The target was a Knr4/Smi1-like domain-containing protein from Roseibium, and the sequence used may represent a single domain of it. Its binding site combined a largely acidic group of strands and loops, a valine- and glycine-rich loop, and a helix bearing tryptophan and charged side chains.

Target sequence: MSLKKVQQALDLIEANDDADFVGPVSEETIIESEERLELVFPPSYKLFLSTLGCGDIDGLEFYGIVSSDLSVVGVPNAIWVTLDERKRGLPHRYVIIGAGGDGTFFAINTATCDENGECPVDVVSPGGDASRCHGTFGEYFYEELENVFE

Starting minibinder, 73 residues: EIVEVYKGIFEFKNSRVYSIQLEYKDGSIDRYTMRVRKKTGKVAYKLYTYYDGKVYALSNKPFDLEKLLEEVR

Predicted starting complex, target first:
Amino acid sequence: MSLKKVQQALDLIEANDDADFVGPVSEETIIESEERLELVFPPSYKLFLSTLGCGDIDGLEFYGIVSSDLSVVGVPNAIWVTLDERKRGLPHRYVIIGAGGDGTFFAINTATCDENGECPVDVVSPGGDASRCHGTFGEYFYEELENVFE
Amino acid sequence: EIVEVYKGIFEFKNSRVYSIQLEYKDGSIDRYTMRVRKKTGKVAYKLYTYYDGKVYALSNKPFDLEKLLEEVR
């Protein structure tokens, strides 16, 4: 389900001139990212990284990996933002994948993944309060894009 | 009262993103982003101000990147 949703999202993005992504991230860089965060990413998020990397479509930002230098400062580098927010109490089970628009973050909760390694997305406040918003990354990705393409 | 500054520039196919984070002695944080579209010159600004696990300010008003960078040097 999650991987199918990512593929559907990729198809929508190919049809859109406003998409602005860095492009594919190597498997080596993805593995290094997981090692830095001490997390295992769900397969659907890895598919996103390996095809699009990081970017924006019509002002909707998707955090990810911006280059092979994982220490590059700032939003939208998911690795930097996640490590930075850990300094202020973000539970280590999360990788931040987007901004909620109200100061919260969308984050993959890697502690509650299913048998296929797919993990839900929570809305997380600075300081760590959280609520579930999507069952998987693929649902998050497709549903956020669907709002842009109406 | 700035105690730490983070600066980053990201090149995308169709835009450039400037990312700046200011950390203050009292523990508050300003997080600035500025996305410039290469084809149109259109600019999107964001500022988030955080303290003690809360957002105290959200803004999409324009800011002067050069003045901001001068203030932190």
């Amino acid at each position: 389900m999650s991987l199918k949703k990512v593929q559907q999202a990729l198809d929508l993005i190919e049809a859109n001139d406003d998409a602005d992504f860095v492009g594919p991230v190597s498997e080596e860089t993805i593995i290094e990212s997981e090692e830095r965060l001490e997390l295992v990413f769900p397969p659907s998020y890895k598919l996103f990284l390996s095809t699009l990397g990081c970017g924006d479509i019509d002002g909707l930002e998707f955090y990810g990996i911006v280059s092979s230098d994982l220490s590059v400062v700032g939003v939208p580098n998911a690795i930097w933002v996640t490590l930075d927010e850990r300094k202020r109490g973000l539970p280590h089970r999360y990788v931040i994948i987007g901004a909620g628009g109200d100061g919260t973050f969308f984050a993959i909760n890697t502690a509650t993944c299913d048998e296929n390694g797919e993990c839900p997305v929570d809305v997380v406040s600075p300081g760590g309060d959280a609520s579930r918003c999507h069952g998987t990354f693929g649902e998050y990705f497709y549903e956020e894009l669907e709002n842009v393409f109406e | 009262e700035i105690v730490e500054v983070y600066k980053g520039i990201f090149e995308f196919k169709n835009s450039r993103v400037y990312s700046i984070q200011l950390e203050y002695k009292d523990g508050s944080i300003d997080r600035y982003t500025m996305r410039v579209r290469k084809k149109t010159g259109k600019v999107a600004y964001k500022l988030y101000t955080y303290y003690d696990g809360k957002v105290y300010a959200l803004s999409n008003k324009p800011f002067d990147l050069e003045k901001l960078l001068e203030e932190v040097r």

All structures and binding effects described here were computed, and none was tested at the bench. Each step introduced one or two substitutions into the parent, meaning the best design up to that point, and the variant was compared with that parent. Substitutions always refer to the binder.

## Step 1: Gly8Asn + Asn14Lys

Gly8Asn + Asn14Lys was expected to enhance affinity and became the parent. In the first strand, Gly8 had only grazed target Val73, whereas Asn8 hydrogen-bonded to its backbone. In the following loop, Lys14 preserved the contacts of Asn14 with target Ala19 and Asp20 and added a hydrogen bond to the Asp17 backbone. A positive side chain plausibly suited this acidic stretch, but the two contributions could not be separated.

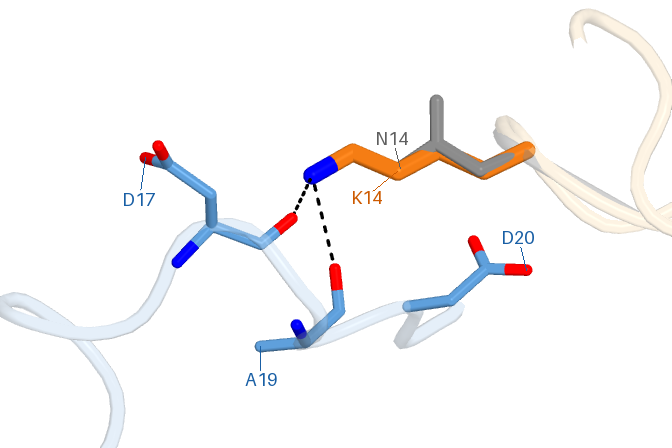
Asn14Lys beside target Asp17, Ala19 and Asp20, with the old side chain in gray, the new one in orange and target residues in blue. Dashes in these pictures mark polar contacts in a single prediction; the text goes by what most predictions agree on, which may be fewer bonds.

## Step 2: Lys14Arg + Gly53Val

Predicted affinity decreased with Lys14Arg + Gly53Val, and the parent was retained. Arg14 reproduced the contacts of lysine. Loop residue Gly53 had lain loosely against target Pro126 and Gly127, while Val53 rested on Gly101 instead. Binder Tyr6 also lost target Trp80 and Lys87. The valine may have altered how the binder sat, although it was not tested alone.

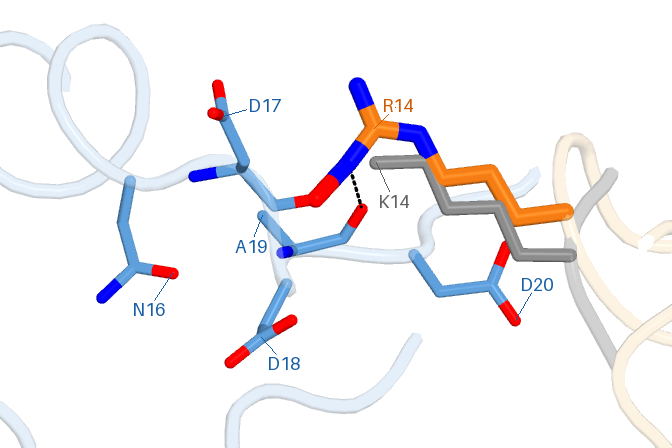
Lys14Arg next to the target segment from Asn16 to Asp20.

## Step 3: Arg31Val + Arg35Tyr

Arg31Val + Arg35Tyr was predicted to be strongly deleterious and was discarded. In the parent's third strand, Arg31 formed salt bridges with target Asp84 and Glu85, and Arg35 with Asp56 and Glu61. The variant could not be placed reliably on the target. Removing positive charge from both acidic patches was a likely cause, with the share of each arginine unknown.

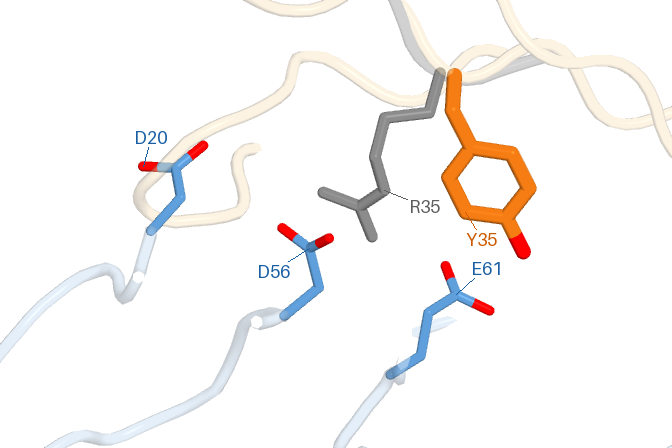
Arg35Tyr near target Asp20, Asp56 and Glu61, with the variant overlaid on the parent's pose.

## Step 4: Arg37Tyr

Arg37Tyr left predicted affinity essentially unchanged and was not adopted. Arg37, in the third strand, had formed salt bridges with target Asp20 and Asp56 and a hydrogen bond to the Asp18 backbone. Tyr37 instead hydrogen-bonded to Asp56 and the Gly59 backbone. These neutral interactions apparently compensated, suggesting that a positive charge was not essential here.

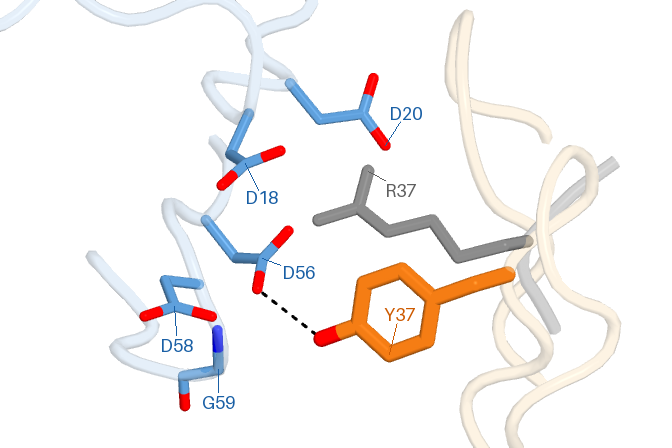
Arg37Tyr among target Asp18, Asp20, Asp56, Asp58 and Gly59.

## Step 5: Lys14Met + Arg37Lys

The Lys14Met + Arg37Lys variant was expected to be a weaker binder, so the parent stood. Met14 lay against target Asp18, Ala19 and Asp20 and kept the backbone bond to Asp20, but lost the hydrogen bonds to Asp17 and Ala19. Lys37 retained its charge yet only brushed Asp18, without arginine's salt bridges. Both positions thus gave up polar contacts with no equivalent replacement, which may explain the decline.

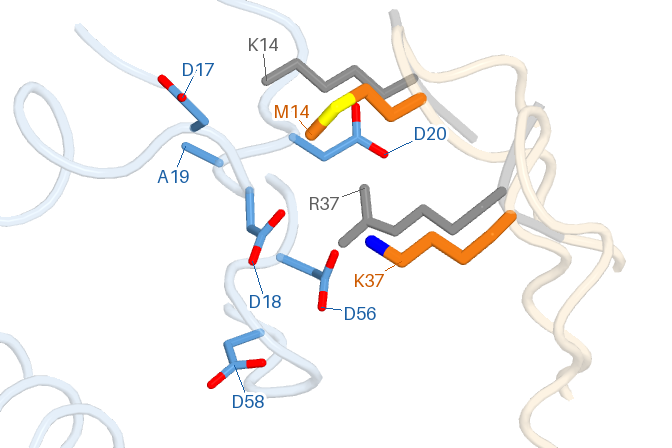
Lys14Met + Arg37Lys facing target Asp17 to Asp20, Asp56 and Asp58.

## Step 6: Leu58Ala

Predicted affinity increased with Leu58Ala, which was carried forward. In the fifth strand, Leu58 had made only marginal contact with target Gly101 and Asp102, whereas Ala58 packed against Asp102. Binder Tyr48 also gained contact with Gly101 and Asp102, and Tyr50 hydrogen-bonded to the target's Gly103 backbone. The smaller side chain probably let this part of the binder settle closer to the target loop.

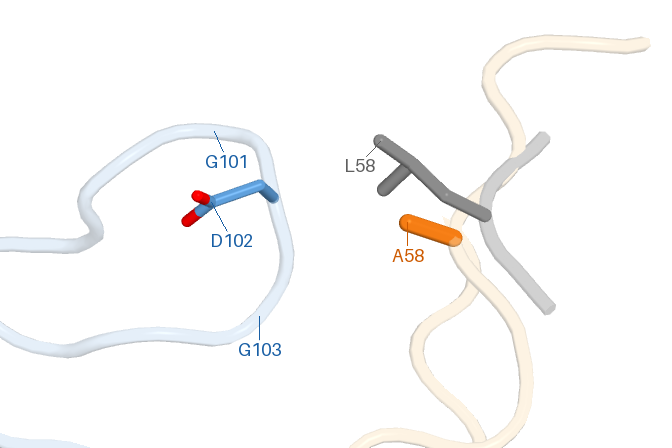
Leu58Ala against target Gly101, Asp102 and Gly103.

## Step 7: Tyr6Glu + Phe12Ile

Tyr6Glu + Phe12Ile was expected to reduce affinity sharply and was dropped. Tyr6, in the first strand, had contacted target Val73 and Trp80 and hydrogen-bonded to Lys87. Loop residue Phe12 had covered target Val22, Cys54, Gly55 and Pro76. No dependable binding geometry emerged for the variant. Isoleucine may have filled the phenylalanine's site poorly, or Glu6 may have been repelled by nearby target Asp84.

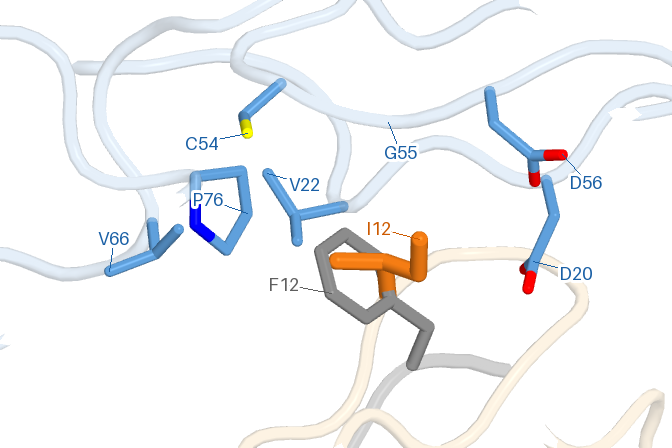
Phe12Ile near target Val22, Cys54, Gly55, Val66 and Pro76, with the variant superimposed on the parent's pose.

## Step 8: Ser19Leu

Ser19Leu caused a large drop in predicted affinity, and the parent was kept. Ser19, in the second strand, had sat against target Gly74 and hydrogen-bonded to the Val75 backbone. With leucine, the arrangement of the complex became uncertain. Leucine has no hydroxyl to make that bond, and its branched side chain may have fitted badly so close to the target backbone.

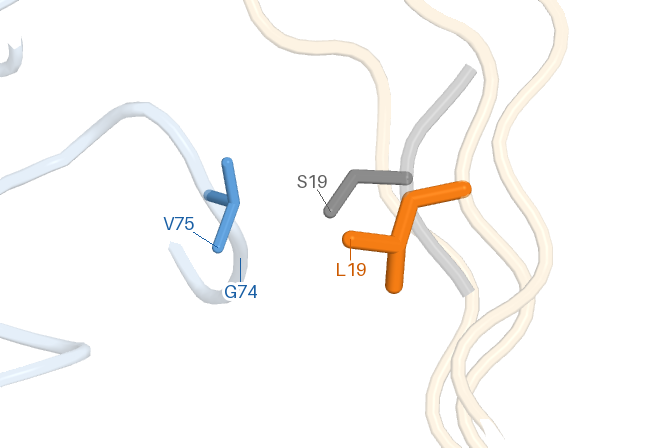
Ser19Leu beside target Gly74 and Val75, with the variant placed on the parent's pose.

## Step 9: Tyr6Lys

Tyr6Lys was predicted to be neutral and was not retained. Lys6 kept the contact with target Val73 but gave up Trp80 and the hydrogen bond to Lys87. It gained a salt bridge with Asp84 while bringing its charge close to the like charge of Lys87. The gains and losses appeared to balance, indicating that this position did not require an aromatic ring.

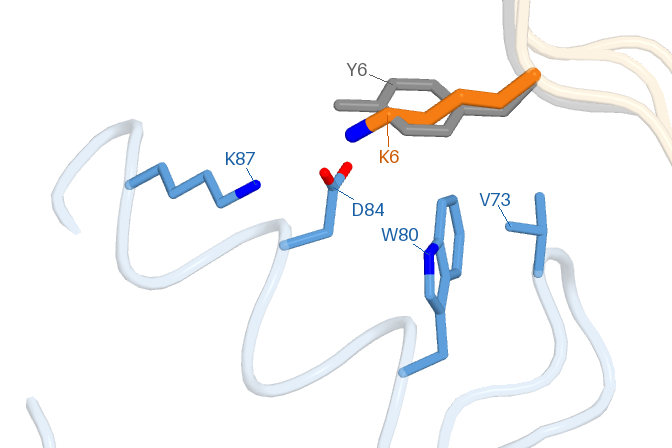
Tyr6Lys among target Val73, Trp80, Asp84 and Lys87.

## Step 10: Tyr6Trp + Glu23Asp

Predicted affinity stayed about the same with Tyr6Trp + Glu23Asp, leaving the parent in place. Trp6 contacted target Val73 and Trp80 as tyrosine had, without the bond to Lys87. In the second strand, the shorter Asp23 lost the salt bridge from Glu23 to target Arg88 and remained near the negative Asp84. Neither lost interaction seemed critical, although opposing effects of the two substitutions could not be excluded.

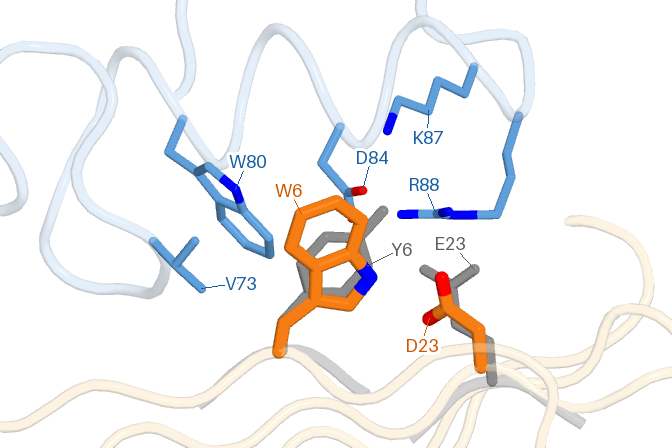
Tyr6Trp + Glu23Asp with target Val73, Trp80, Asp84, Lys87 and Arg88.

## Step 11: Ser19Tyr + Arg37Asp

Ser19Tyr + Arg37Asp was predicted to be deleterious and was set aside. Tyr19 lost the serine's hydrogen bond but spread across target Val73, Gly74, Val75 and Trp80. Asp37 made no stable contact, replacing arginine's salt bridges with a negative charge in an acidic region. Binder Phe12 also lost target Cys54 and Gly55. Either substitution could have been responsible. Because tyrosine was accommodated in a defined complex, size alone was unlikely to explain the leucine result in step 8.

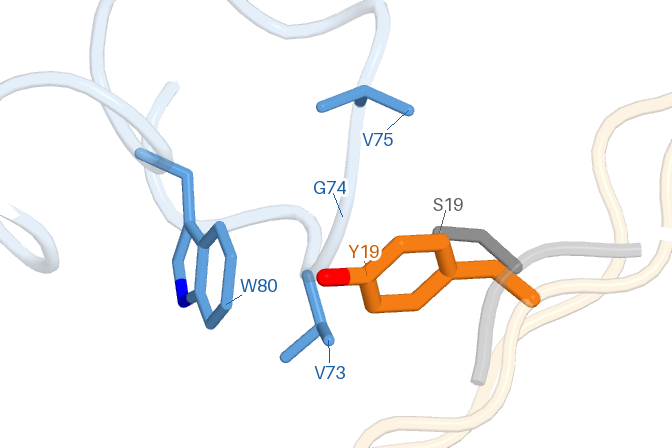
Ser19Tyr over target Val73, Gly74, Val75 and Trp80.

## Step 12: Gln21Glu

Gln21Glu was expected to yield a much weaker binder and was not kept. Gln21, in the second strand, had hydrogen-bonded to target Asp84. Glu21 touched Trp80 but set a negative charge beside that aspartate, and contacts from binder Tyr6, Phe10 and Ala58 were lost elsewhere. Since the two side chains are almost the same size, the penalty most likely arose from exchanging a hydrogen-bond donor for a repulsive carboxylate.

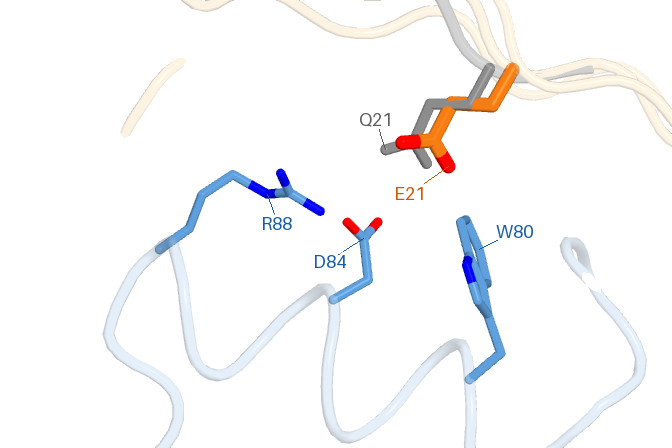
Gln21Glu near target Trp80, Asp84 and Arg88.

## Step 13: Tyr6Phe + Ser15Lys

Tyr6Phe + Ser15Lys was expected to reduce affinity, and the parent was unchanged. Phe6 retained target Val73 and Trp80 but not the Lys87 bond, a loss tolerated in steps 9 and 10. In the second strand, Lys15 kept the backbone bond to target Asp20 and replaced the serine's side-chain hydrogen bond with salt bridges to Asp20 and Asp56. Meanwhile, binder Arg35 lost Asp56. Lys15 may therefore have displaced an existing partner, though its effect was not isolated.

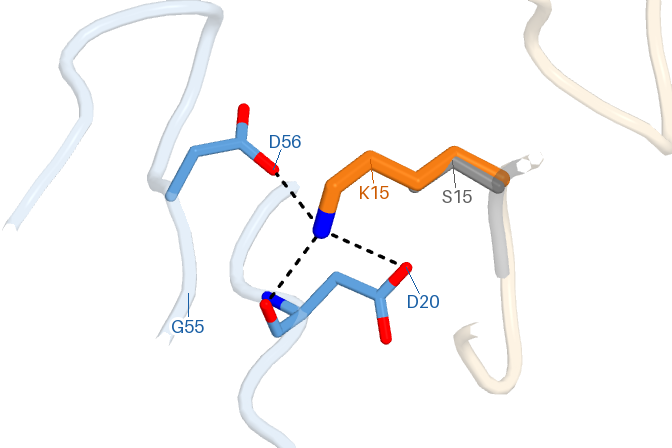
Ser15Lys beside target Asp20, Gly55 and Asp56.

## Step 14: Gln21Glu + Gly53Trp

Predicted affinity fell steeply with Gln21Glu + Gly53Trp, which was discarded. Glu21 again faced target Asp84 with a like charge. Gly53, which in this parent formed a backbone hydrogen bond with target Gly127, became a tryptophan resting on Gly101. The binder shifted, and its Tyr6 lost target Val73, Trp80 and Lys87. Gln21Glu alone had already incurred a large predicted penalty, so Trp53 evidently offered no rescue, but its own cost was unclear.

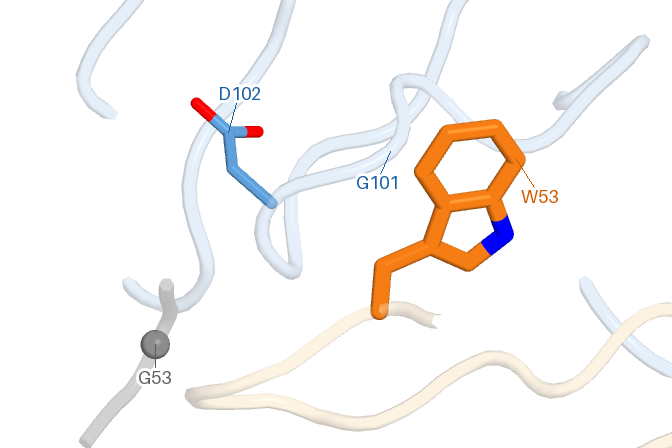
Gly53Trp near target Gly101 and Asp102, with the parent overlaid on the variant's pose.

## Step 15: Val17Tyr

Val17Tyr was predicted to be beneficial and became the parent. Val17, in the second strand, had made no consistent contact with the target. Tyr17 reached target Glu61, Val75 and Pro76 and hydrogen-bonded to Glu61, while binder Phe10 and Thr33 lost contact with Val75. Tyrosine appeared well matched to this mixed surface, offering a ring to the nonpolar residues and a hydroxyl to the carboxylate.

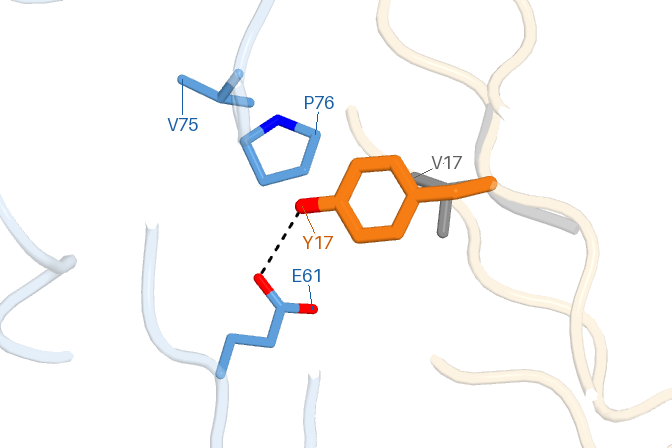
Val17Tyr with target Glu61, Val75 and Pro76.

## Step 16: Asn8Tyr

Asn8Tyr was expected to reduce affinity greatly and was not adopted. Asn8 had packed against target Val73 and hydrogen-bonded to its backbone, whereas the variant gave no trustworthy model of the complex. The starting design had docked with glycine here, so the missing bond was probably not the whole explanation. More likely, the ring was too large for the space beside the target loop.

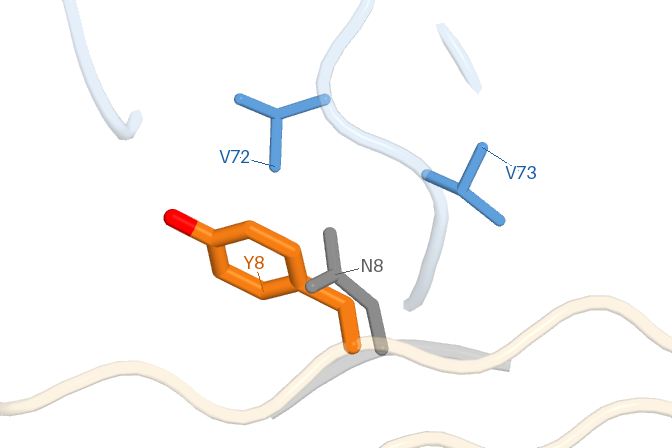
Asn8Tyr beside target Val72 and Val73, with the variant superimposed on the parent's pose.

## Step 17: Glu1Met + Met34Gln

Glu1Met + Met34Gln was expected to be a stronger binder and was carried forward. Neither the N-terminal position nor position 34, in the third strand, had a persistent target contact before or after substitution. The contacts therefore did not explain the gain. An effect on the binder's fold, or one less negative charge opposite an acidic target, remained conjecture.

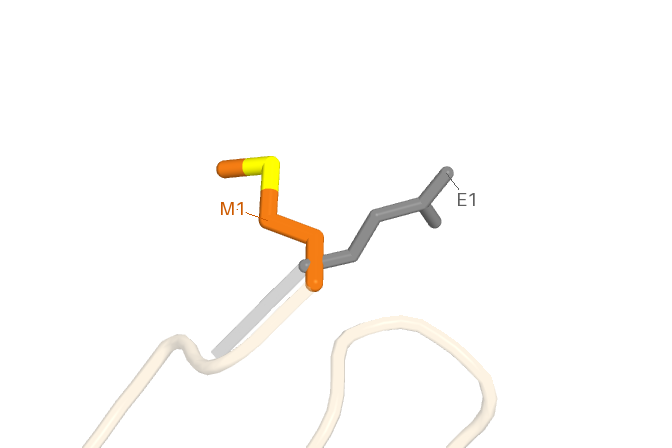
Glu1Met, with no target residue near enough to be shown.

## Step 18: Glu4Lys + Leu22Ile

Glu4Lys + Leu22Ile had no appreciable effect on predicted affinity, and the parent was retained. These positions, in the first and second strands, did not engage the target in either design. The result suggested that making the binder more positive away from the interface was not sufficient in itself.

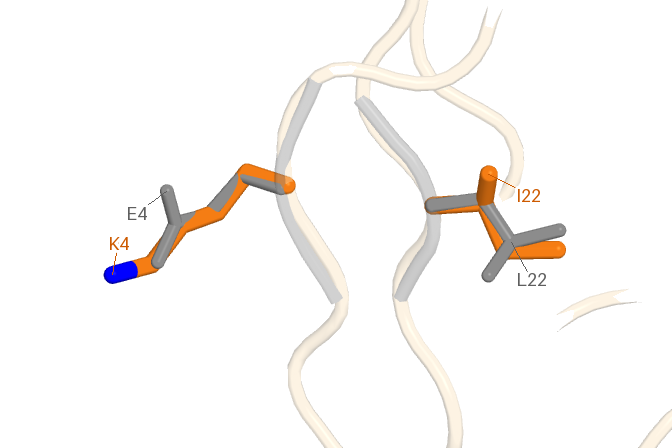
Glu4Lys + Leu22Ile, with no target residue within drawing distance.

## Step 19: Ala44Ile

Ala44Ile was predicted to be neutral and was not kept. Ala44, in the fourth strand, had no lasting target contact, and Ile44 only skimmed target Gly59. Binder Arg37 gained a hydrogen bond to the target's Asp18 backbone, while Phe10 lost Gly74. The added bulk seemed to bury too little surface to matter.

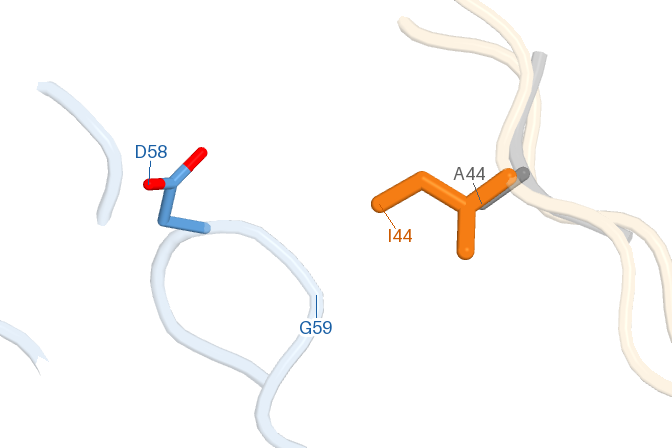
Ala44Ile near target Asp58 and Gly59.

## Final design and target preferences

The best design came from step 17 and carried Glu1Met + Gly8Asn + Asn14Lys + Val17Tyr + Met34Gln + Leu58Ala. Its interface was modelled with confidence, and it was expected to be a much stronger binder than the starting design.

Final sequence: MIVEVYKNIFEFKKSRYYSIQLEYKDGSIDRYTQRVRKKTGKVAYKLYTYYDGKVYAASNKPFDLEKLLEEVR

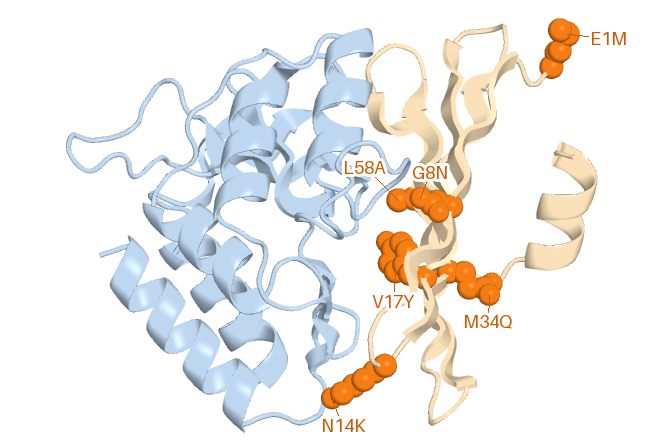
The final complex, with the target in pale blue, the binder in pale orange and side chains differing from the start as orange spheres.

The predictions favored aromatic side chains over the target's nonpolar surface. Binder Phe10 covered Val66, Val72, Gly74 and Pro76, and Phe12 covered Val22, Cys54, Gly55 and Pro76, although neither was varied alone. Tyr17 joined nonpolar packing to a hydrogen bond with target Glu61. Where the binder approached the target backbone, compact residues were preferred: Asn8 at Val73, Ser19 at Val75 and Ala58 at Asp102. Nearby, binder Tyr48 and Tyr50 bonded to the backbone of target Gly100 and Gly103, and Gly53 to that of Gly127.

Opposite the acidic patches, the models favored hydrogen-bond donors and well-placed positive charges. Binder residues 13 to 15, including Lys14 and Ser15, held target Asp20. Gln21 paired with target Asp84, Arg31 with Asp84 and Glu85, and Arg35 with Asp56 and Glu61. Positions 6 and 37 were more permissive, accepting lysine and tyrosine respectively.

The clearest substitutions to avoid, each with a large predicted penalty on its own, were glutamate at 21, leucine at 19 and tyrosine at 8. On the weaker evidence of paired substitutions, the predictions also argued against removing both Arg31 and Arg35, replacing Phe12, enlarging Gly53, introducing acids at 6 or 37, and placing a lysine at 15 that could compete for target Asp56.